Side-chain substitutions in a minibinder against a Shapirobacteria nucleotidyl transferase domain

The site posed a mixed chemical problem. A strand offered backbone groups that needed precisely placed hydrogen-bond partners, while the methionine, leucine and tryptophan side chains around it presented nonpolar surface bordered by charged residues. The target was a polymerase nucleotidyl transferase domain-containing protein from Candidatus Shapirobacteria, possibly represented here by a single domain.

Target sequence: MRKTVDVIRKDAFRLTVIPGCLRVIGYGSYFRIPDRFDEDRSDIDLCVEVERDVLEAMPVLRKLENAGLKMGQGSGEYHVWILNEDSLRPSRITGQMHEHSKAIVRDGVILWSRR

Starting minibinder, 74 residues: MEEVSREELEASGRVVAAKPVIEDGVLVLVVITKSGRIFFVIADEEEFYVAPASLEELRRAARREVREYRRRRR

Predicted structure:
Amino acid sequence: MRKTVDVIRKDAFRLTVIPGCLRVIGYGSYFRIPDRFDEDRSDIDLCVEVERDVLEAMPVLRKLENAGLKMGQGSGEYHVWILNEDSLRPSRITGQMHEHSKAIVRDGVILWSRR
Amino acid sequence: MEEVSREELEASGRVVAAKPVIEDGVLVLVVITKSGRIFFVIADEEEFYVAPASLEELRRAARREVREYRRRRR
């Protein structure tokens, strides 16, 4: 049902098995305005910043989904983006990712960091 | 739906972002390359698709790709 911050931090830790994971960042309405978050209408936004090839995440994502980490389509599930470390720099943001990258830089809450 | 080779994906530039989408038990990774192209990568059998899609249509496009993939496998 409604996920607590403790549950979200635990789930974020599971994402750290993605190769090259530097950080897991929560953003979006859950983290910007948690009192107004409506789990019936919104996903929980997570970003995994990696230092390696983003495609190396594929087999790990399959295993995480099979283990019950819901990265799907229902309300209250995770909306996950895996980004290389350059995608969050303003000078390197593509137009297609511009709004996501801006929101992550603006509102991001570090849930886990390698350093 | 057009199937493309992994070489075409690589020629499009470095993958800078990916979003997993699970449709009917199939993992589809929506990937964006440095050149700005969007591809769907279906995990099961290393098949690749080129999608002329925007980010706001990712979920609908992924569902369409899974339907086409399953139809071809019948």
């Amino acid at each position: 049902m409604r996920k607590t911050v403790d549950v979200i931090r635990k789930d974020a830790f599971r994402l750290t098995v993605i190769p090259g994971c530097l950080r897991v960042i929560g953003y979006g309405s859950y983290f910007r305005i948690p009192d107004r978050f409506d789990e019936d209408r919104s996903d929980i936004d997570l970003c995994v910043e990696v230092e390696r090839d983003v495609l190396e995440a594929m087999p790990v994502l399959r295993k995480l989904e099979n283990a019950g980490l819901k990265m799907g389509q229902g309300s209250g599930e995770y909306h996950v983006w895996i980004l290389n470390e350059d995608s969050l720099r303003p000078s390197r943001i593509t137009g297609q990712m511009h709004e996501h990258s801006k929101a992550i830089v603006r509102d991001g809450v570090i849930l886990w960091s390698r350093r | 739906m057009e199937e493309v080779s992994r070489e075409e994906l690589e020629a499009s530039g470095r993958v800078v972002a990916a979003k997993p989408v699970i449709e009917d038990g199939v993992l589809v990774l929506v990937v964006i390359t440095k050149s700005g192209r969007i591809f769907f990568v279906i995990a099961d059998e290393e098949e690749f698709y080129v999608a002329p899609a925007s980010l706001e249509e990712l979920r609908r496009a992924a569902r369409r790709e899974v339907r086409e993939y399953r139809r071809r496998r019948r």

Nothing was measured at the bench; all structures and outcomes were computed predictions. Each step was made on the best design so far, called the template, and compared with it.

Step 1. Val21→Tyr replaced a residue in the binder's first strand that had no steady target contact. Following this substitution, predicted binding was essentially unaltered. The tyrosine only grazed target Gly72 and Gln73, while binder Ala17 lost its packing against target Met97, and binder Leu55 against target Trp81. The ring probably buried too little surface to matter, and it was not kept.

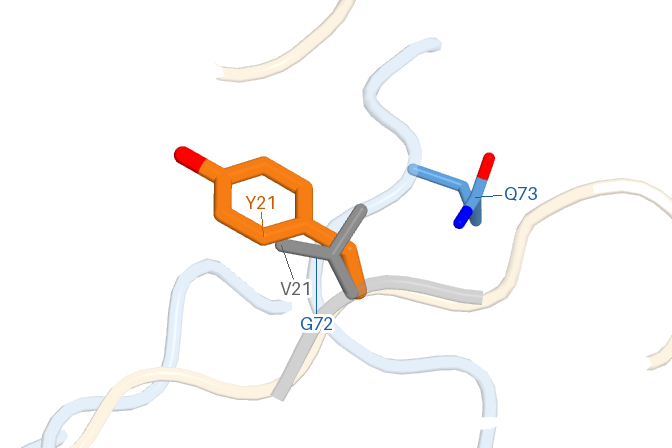
Val21→Tyr beside target Gly72 and Gln73, with the old side chain gray, the new one orange and target residues blue. In every panel, a dashed line is a polar contact in that particular model; the text goes by what most predictions agree on, which may be fewer bonds.

Step 2. Val16→His + Lys19→Val + Val31→Thr + Arg59→Ser altered two binder strands and a helix. The Val16 backbone had hydrogen-bonded to target Asn84 and Ser87, and Lys19 had bonded to target His79 while lying against it and Trp81. Val31 and Arg59 had brushed target Leu55 and Gln73, respectively. The variant's modelled affinity fell far below the template's, and it was dropped. No reliable binding arrangement emerged. Disruption along the first strand was plausible, but no single substitution could be blamed.

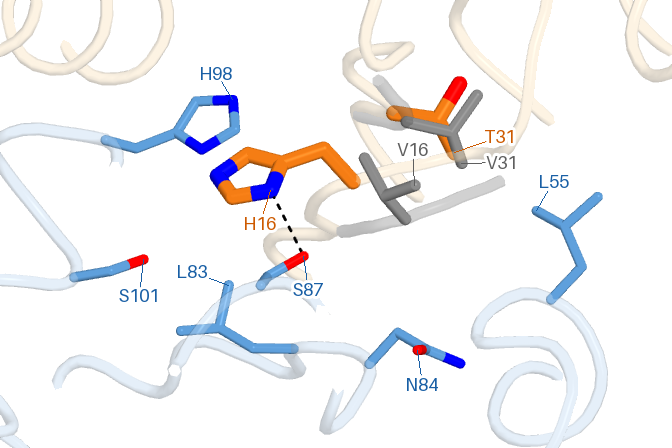
Val16→His and Val31→Thr, with target residues including Leu55, Leu83, Asn84 and Ser87.

Step 3. Ala17→Ser added a hydroxyl to a first-strand methyl group that had rested against target Trp81 and Met97. The binding outlook was likely negative, so alanine stayed. The binder could no longer be placed with confidence, perhaps because a hydroxyl in these nonpolar surroundings would shed water without gaining a partner.

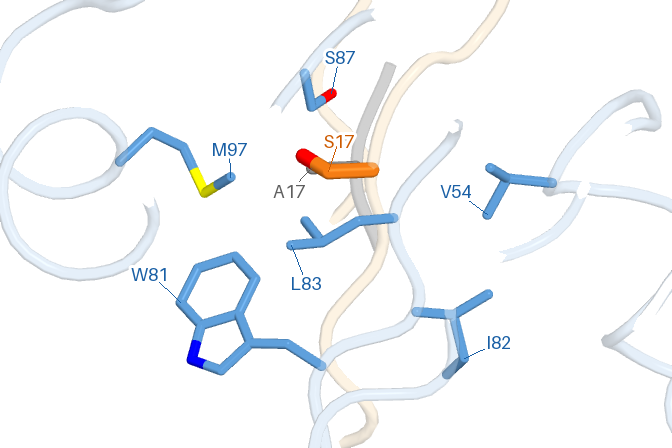
Ala17→Ser, with target residues including Trp81, Leu83 and Met97.

Step 4. Ala17→Phe put a large aromatic group at the same position by target Trp81 and Met97. This was predicted to leave the binder holding less tightly, and the template was retained. Placement was again uncertain. Together with the serine result, this suggested a space suited to a side chain both small and nonpolar.

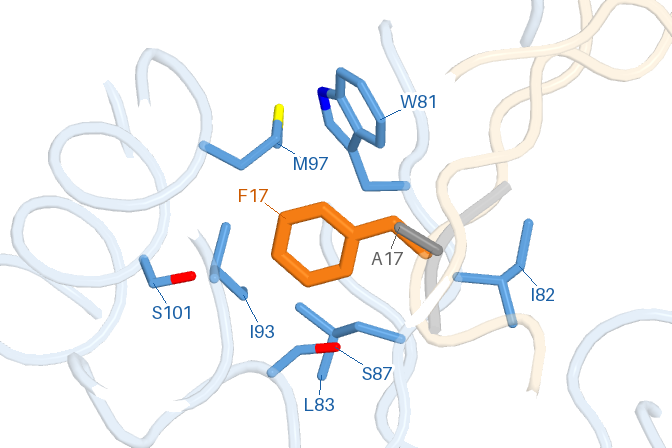
Ala17→Phe, with target residues including Trp81, Ile93 and Met97.

Step 5. Gly25→Ile changed the loop between the binder's first two strands, where glycine had made no lasting target contact. Following the substitution, computed binding was sharply reduced, and glycine was kept. The complex had no dependable geometry, so contacts offered no explanation. The turn may have needed backbone angles that glycine adopts easily and branched isoleucine does not.

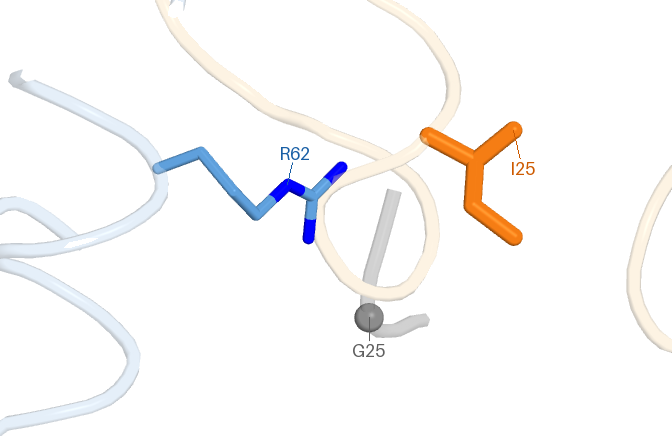
Gly25→Ile laid onto the earlier design's pose, with target Arg62.

Step 6. Ala53→His enlarged a binder loop residue that had not engaged the target. The variant's predicted affinity roughly matched that of the template, which stayed in place. Histidine found no steady partner either, consistent with a position outside the interface.

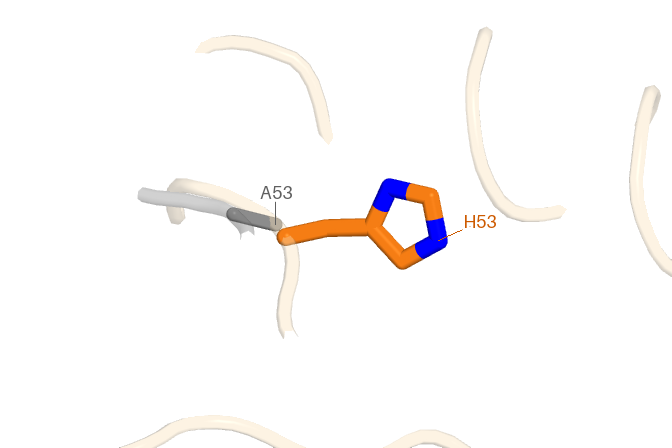
Ala53→His, with no target residue near enough to be drawn.

Step 7. Arg14→Ile + Gly25→Glu + Leu29→Glu + Arg59→Tyr included a second-strand leucine that had packed against target Met58. Binder Arg14 and Arg59 had only skimmed target Asn84 and Gln73, respectively, and Gly25 had no regular partner. The predicted binding outlook was strongly negative, and the set was discarded. No trustworthy complex formed in the model. A charge at a nonpolar contact and the loss of the loop glycine were both possible causes.

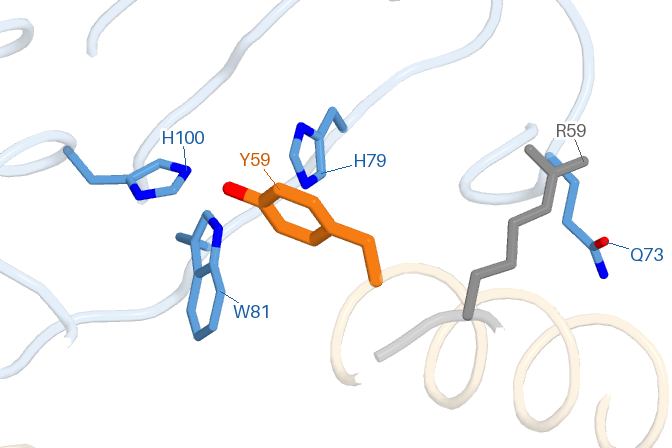
Arg59→Tyr laid onto the earlier design's pose, with target Gln73, His79, Trp81 and His100.

Step 8. Val15→Ile added one carbon to a binder loop residue lying against target Val54 and Leu55. The binder was expected to hold about as tightly as before, and valine remained. Isoleucine still met target Leu55 but no longer Val54, so the extra bulk appeared tolerated without being useful.

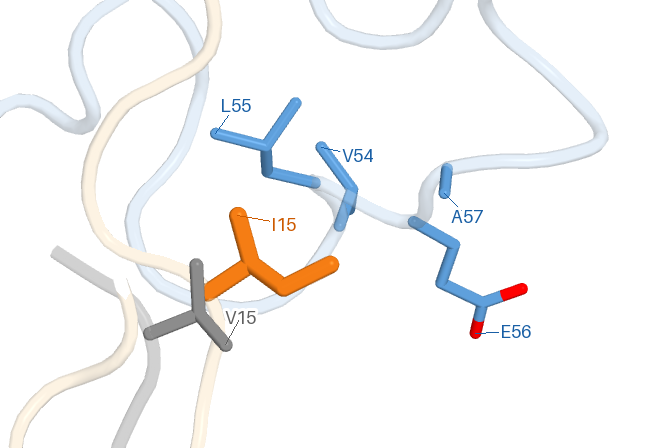
Val15→Ile, with target Val54, Leu55, Glu56 and Ala57.

Step 9. Lys19→Asn + Pro20→Val + Val21→Tyr + Ile22→Tyr rewrote a stretch of the first strand. Lys19 had engaged target His79 and Trp81, and Pro20 had covered target Leu61, Met71 and Val80. Val21 had no steady partner, while Ile22 had leaned on target Glu65 and bonded through its backbone to Gln73. Following these substitutions, predicted binding was enhanced, and the variant became the template. Asn19 kept the His79 hydrogen bond and Trp81 packing, and added a bond to the target Val80 backbone. Val20 retained proline's contacts, reached target Ile82 and paired backbone to backbone with Val80. Tyr22 lay against target Glu65 and Met71, while Tyr21 stayed free. Binder Val41 lost contact with target Met58, and binder Leu55 with target Trp81. Proline lacks an amide hydrogen, so replacing it plausibly extended the strand pairing, although its contribution was not isolated.

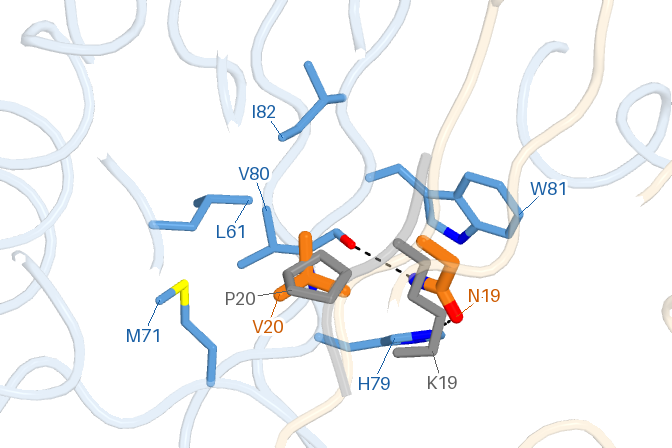
Pro20→Val and Lys19→Asn, with target Leu61, Met71, His79, Val80, Trp81 and Ile82.

Step 10. Phe48→Tyr added a hydroxyl to a fourth-strand ring at the fringe of target Leu55. The variant's computed affinity decreased relative to the template, and phenylalanine was kept. Tyrosine made the same marginal contact, leaving the decline unexplained.

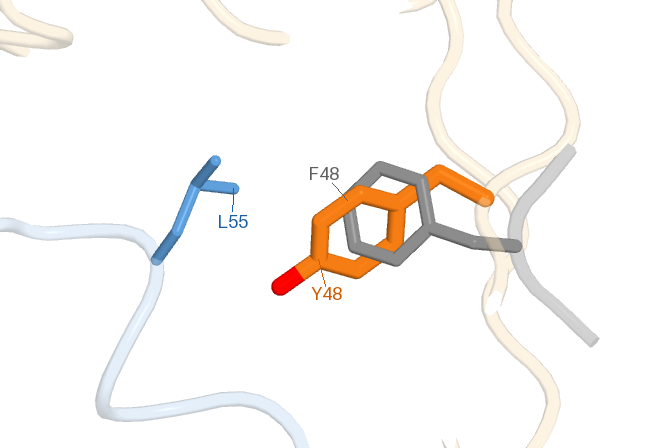
Phe48→Tyr, with target Leu55.

Step 11. Arg14→Tyr + Leu27→Gly + Ile38→Met + Ile42→Val changed a binder loop and two strands. Leu27 had rested on target Leu61 and Arg62, Arg14 had grazed target Asn84, and neither isoleucine had a steady target contact in this template. The modelled binding outlook was much poorer, and nothing was carried forward. The binder adopted a different pose, with none of the new residues consistently touching the target. Glycine may have removed packing and loosened the second strand, but the other substitutions could also have contributed.

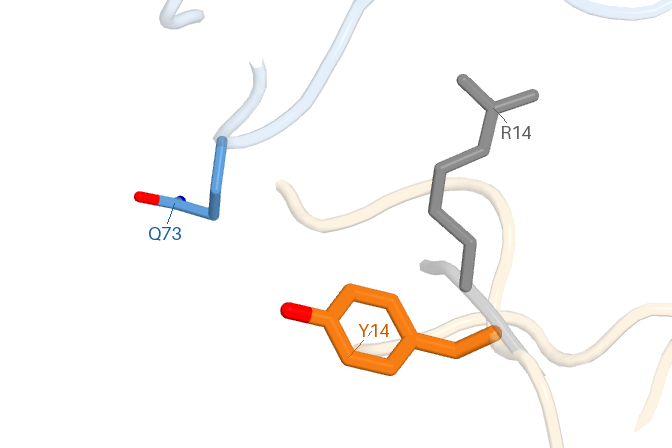
Arg14→Tyr with target Gln73, the old binder laid onto the new pose.

Step 12. Ala43→Leu lengthened a binder loop residue that had scarcely reached target Met58. This was predicted to leave the binder holding more tightly, and the variant became the template. Leucine packed against target Met58 and Leu61. Elsewhere, binder Val16 gained packing with target Asn84, and Tyr22 with target Gly72 and Ser75, while Val20 lost target Ile82 and Leu27 lost target Leu61. The longer side chain probably covered nonpolar helix surface that alanine had left open.

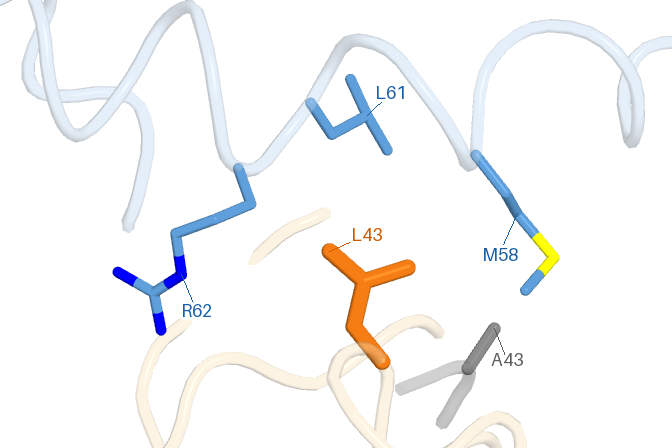
Ala43→Leu, with target Met58, Leu61 and Arg62.

Step 13. Leu55→Glu placed a charge in the binder's second helix, where leucine had lightly touched target Gln96. Following the substitution, modelled binding was enhanced, and glutamate entered the template. It touched Gln96 just as lightly, so direct contacts did not account for the gain. A charged group may simply have suited a water-exposed rim.

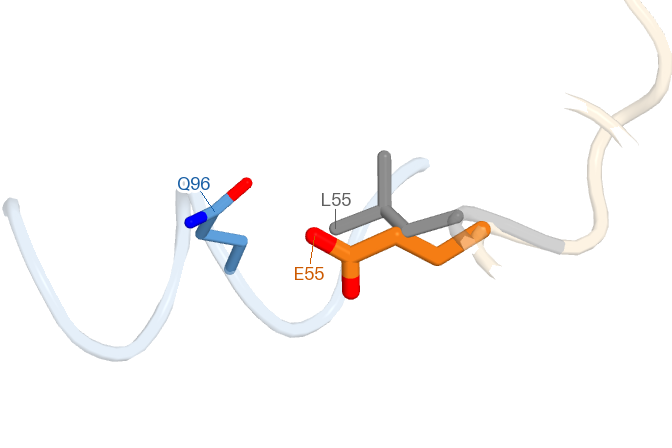
Binder Leu55→Glu, with target Gln96.

Step 14. Asn19→Phe replaced the first-strand amide that had hydrogen-bonded to target His79 and lain against Trp81. The variant's predicted affinity decreased relative to the template, so asparagine stayed. Phenylalanine packed against target Gln73, His79 and Trp81 but could not supply the hydrogen bond, and a salt bridge from binder Arg14 to target Asp86 disappeared. Since lysine had also bonded to His79, a polar partner seemed more useful here than added nonpolar surface.

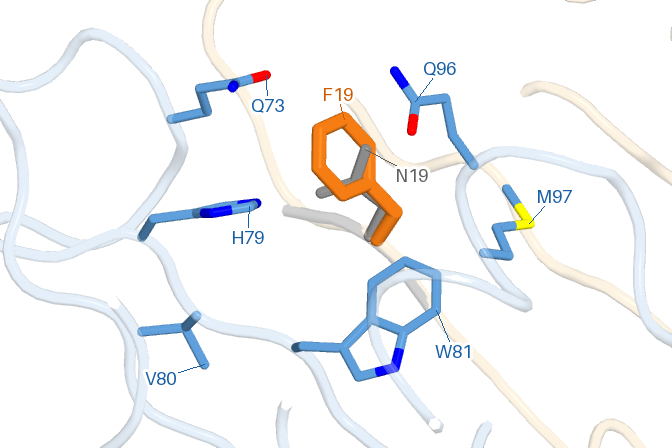
Asn19→Phe, with target residues including Gln73, His79 and Trp81.

Step 15. Leu9→Val + Ala18→Gln + Leu29→Ala + Ile38→Met involved the binder's first helix and three strands. Leu9 had brushed target Leu55, Ala18 had paired with the target Ile82 backbone, Leu29 had covered target Leu61, and Ile38 had no steady partner. The computed binding outlook was strongly negative, and the template stood. Gln18 kept the backbone bond and packed against Ile82, but the other new residues made no lasting contact. The pose shifted, and binder Arg14 lost its packing with target Asp53, while Val15 lost its bonds to target Asp53 and Val54. Added bulk at position 18 and lost packing at 29 may together have tilted the binder.

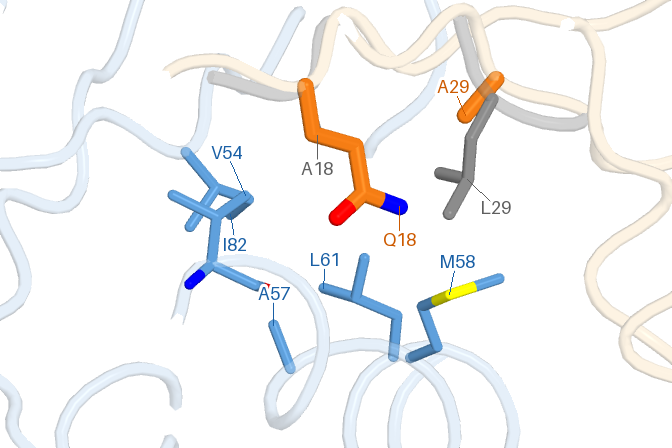
Ala18→Gln and Leu29→Ala, with target Val54, Ala57, Met58, Leu61 and Ile82.

Step 16. Leu43→Ala shortened the binder loop residue that by then lay against target Met58, Leu61 and Arg62. The binder was expected to hold less tightly, and leucine was retained. Alanine only grazed Met58, and the same contacts of binder Arg14 and Val15 were lost as in step 15. Binder Asn19 gained hydrogen bonds to target Gln73 and Val80, but binder Glu10 approached the like charge of target Asp53. The reversal supported the inference that leucine helped by covering the target helix.

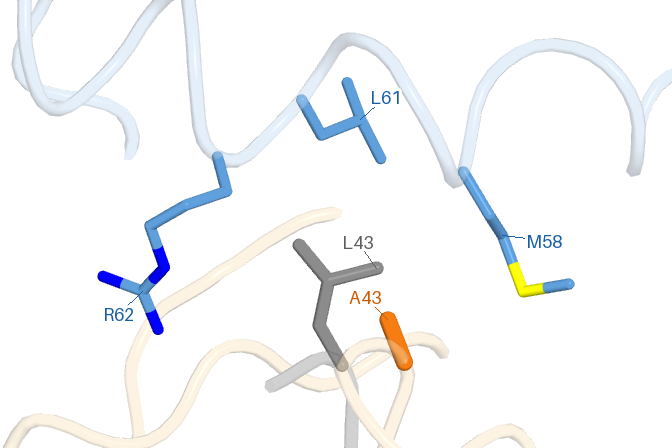
Leu43→Ala, with target Met58, Leu61 and Arg62.

The best design was the template from step 13, carrying Lys19→Asn + Pro20→Val + Val21→Tyr + Ile22→Tyr + Ala43→Leu + Leu55→Glu. Its predicted binding was far better than the starting design's, and its interface was modelled with confidence.

Final sequence: MEEVSREELEASGRVVAANVYYEDGVLVLVVITKSGRIFFVILDEEEFYVAPASEEELRRAARREVREYRRRRR

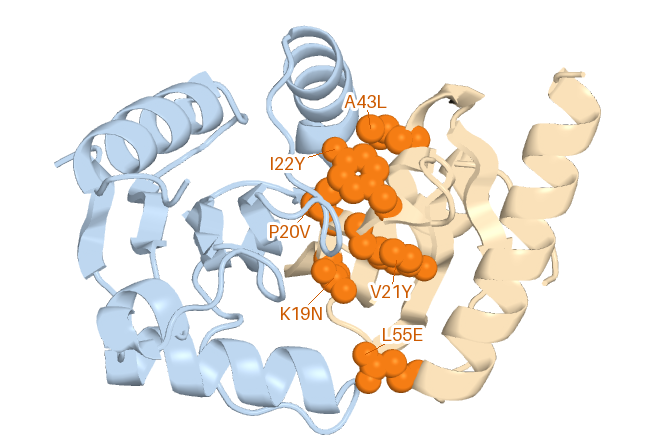
The whole final complex, with the target pale blue, the binder pale orange and side chains that differ from the start as orange spheres.

The predictions favored a binder that paired its backbone with the target and covered the neighboring nonpolar surface. Binder positions 15 to 22 carried the pairing: Val15 with target Val54, Val16 with Asn84, Ala18 with Ile82, Val20 with Val80 and Gln73, and Tyr22 with Gln73. Along this stretch, they favored a small nonpolar residue at 17, against target Trp81 and Met97, and a hydrogen-bonding side chain at 19 for target His79. Valine at 20 supplied a backbone donor and tyrosine at 22 bonded to target Glu65, though both were favored only as part of a group.

Against the target helix bearing Met58, Leu61 and Arg62, the predictions preferred leucine to alanine at binder position 43, with binder Leu29, Val41 and Phe48 packing alongside. At the rim, they preferred glutamate to leucine at binder position 55. They disfavored a polar or bulky residue at 17, phenylalanine at 19, tyrosine at 48 and replacement of the loop glycine at 25. Removing the leucines at 27 or 29 also looked unfavorable, although that evidence came only from combined substitutions.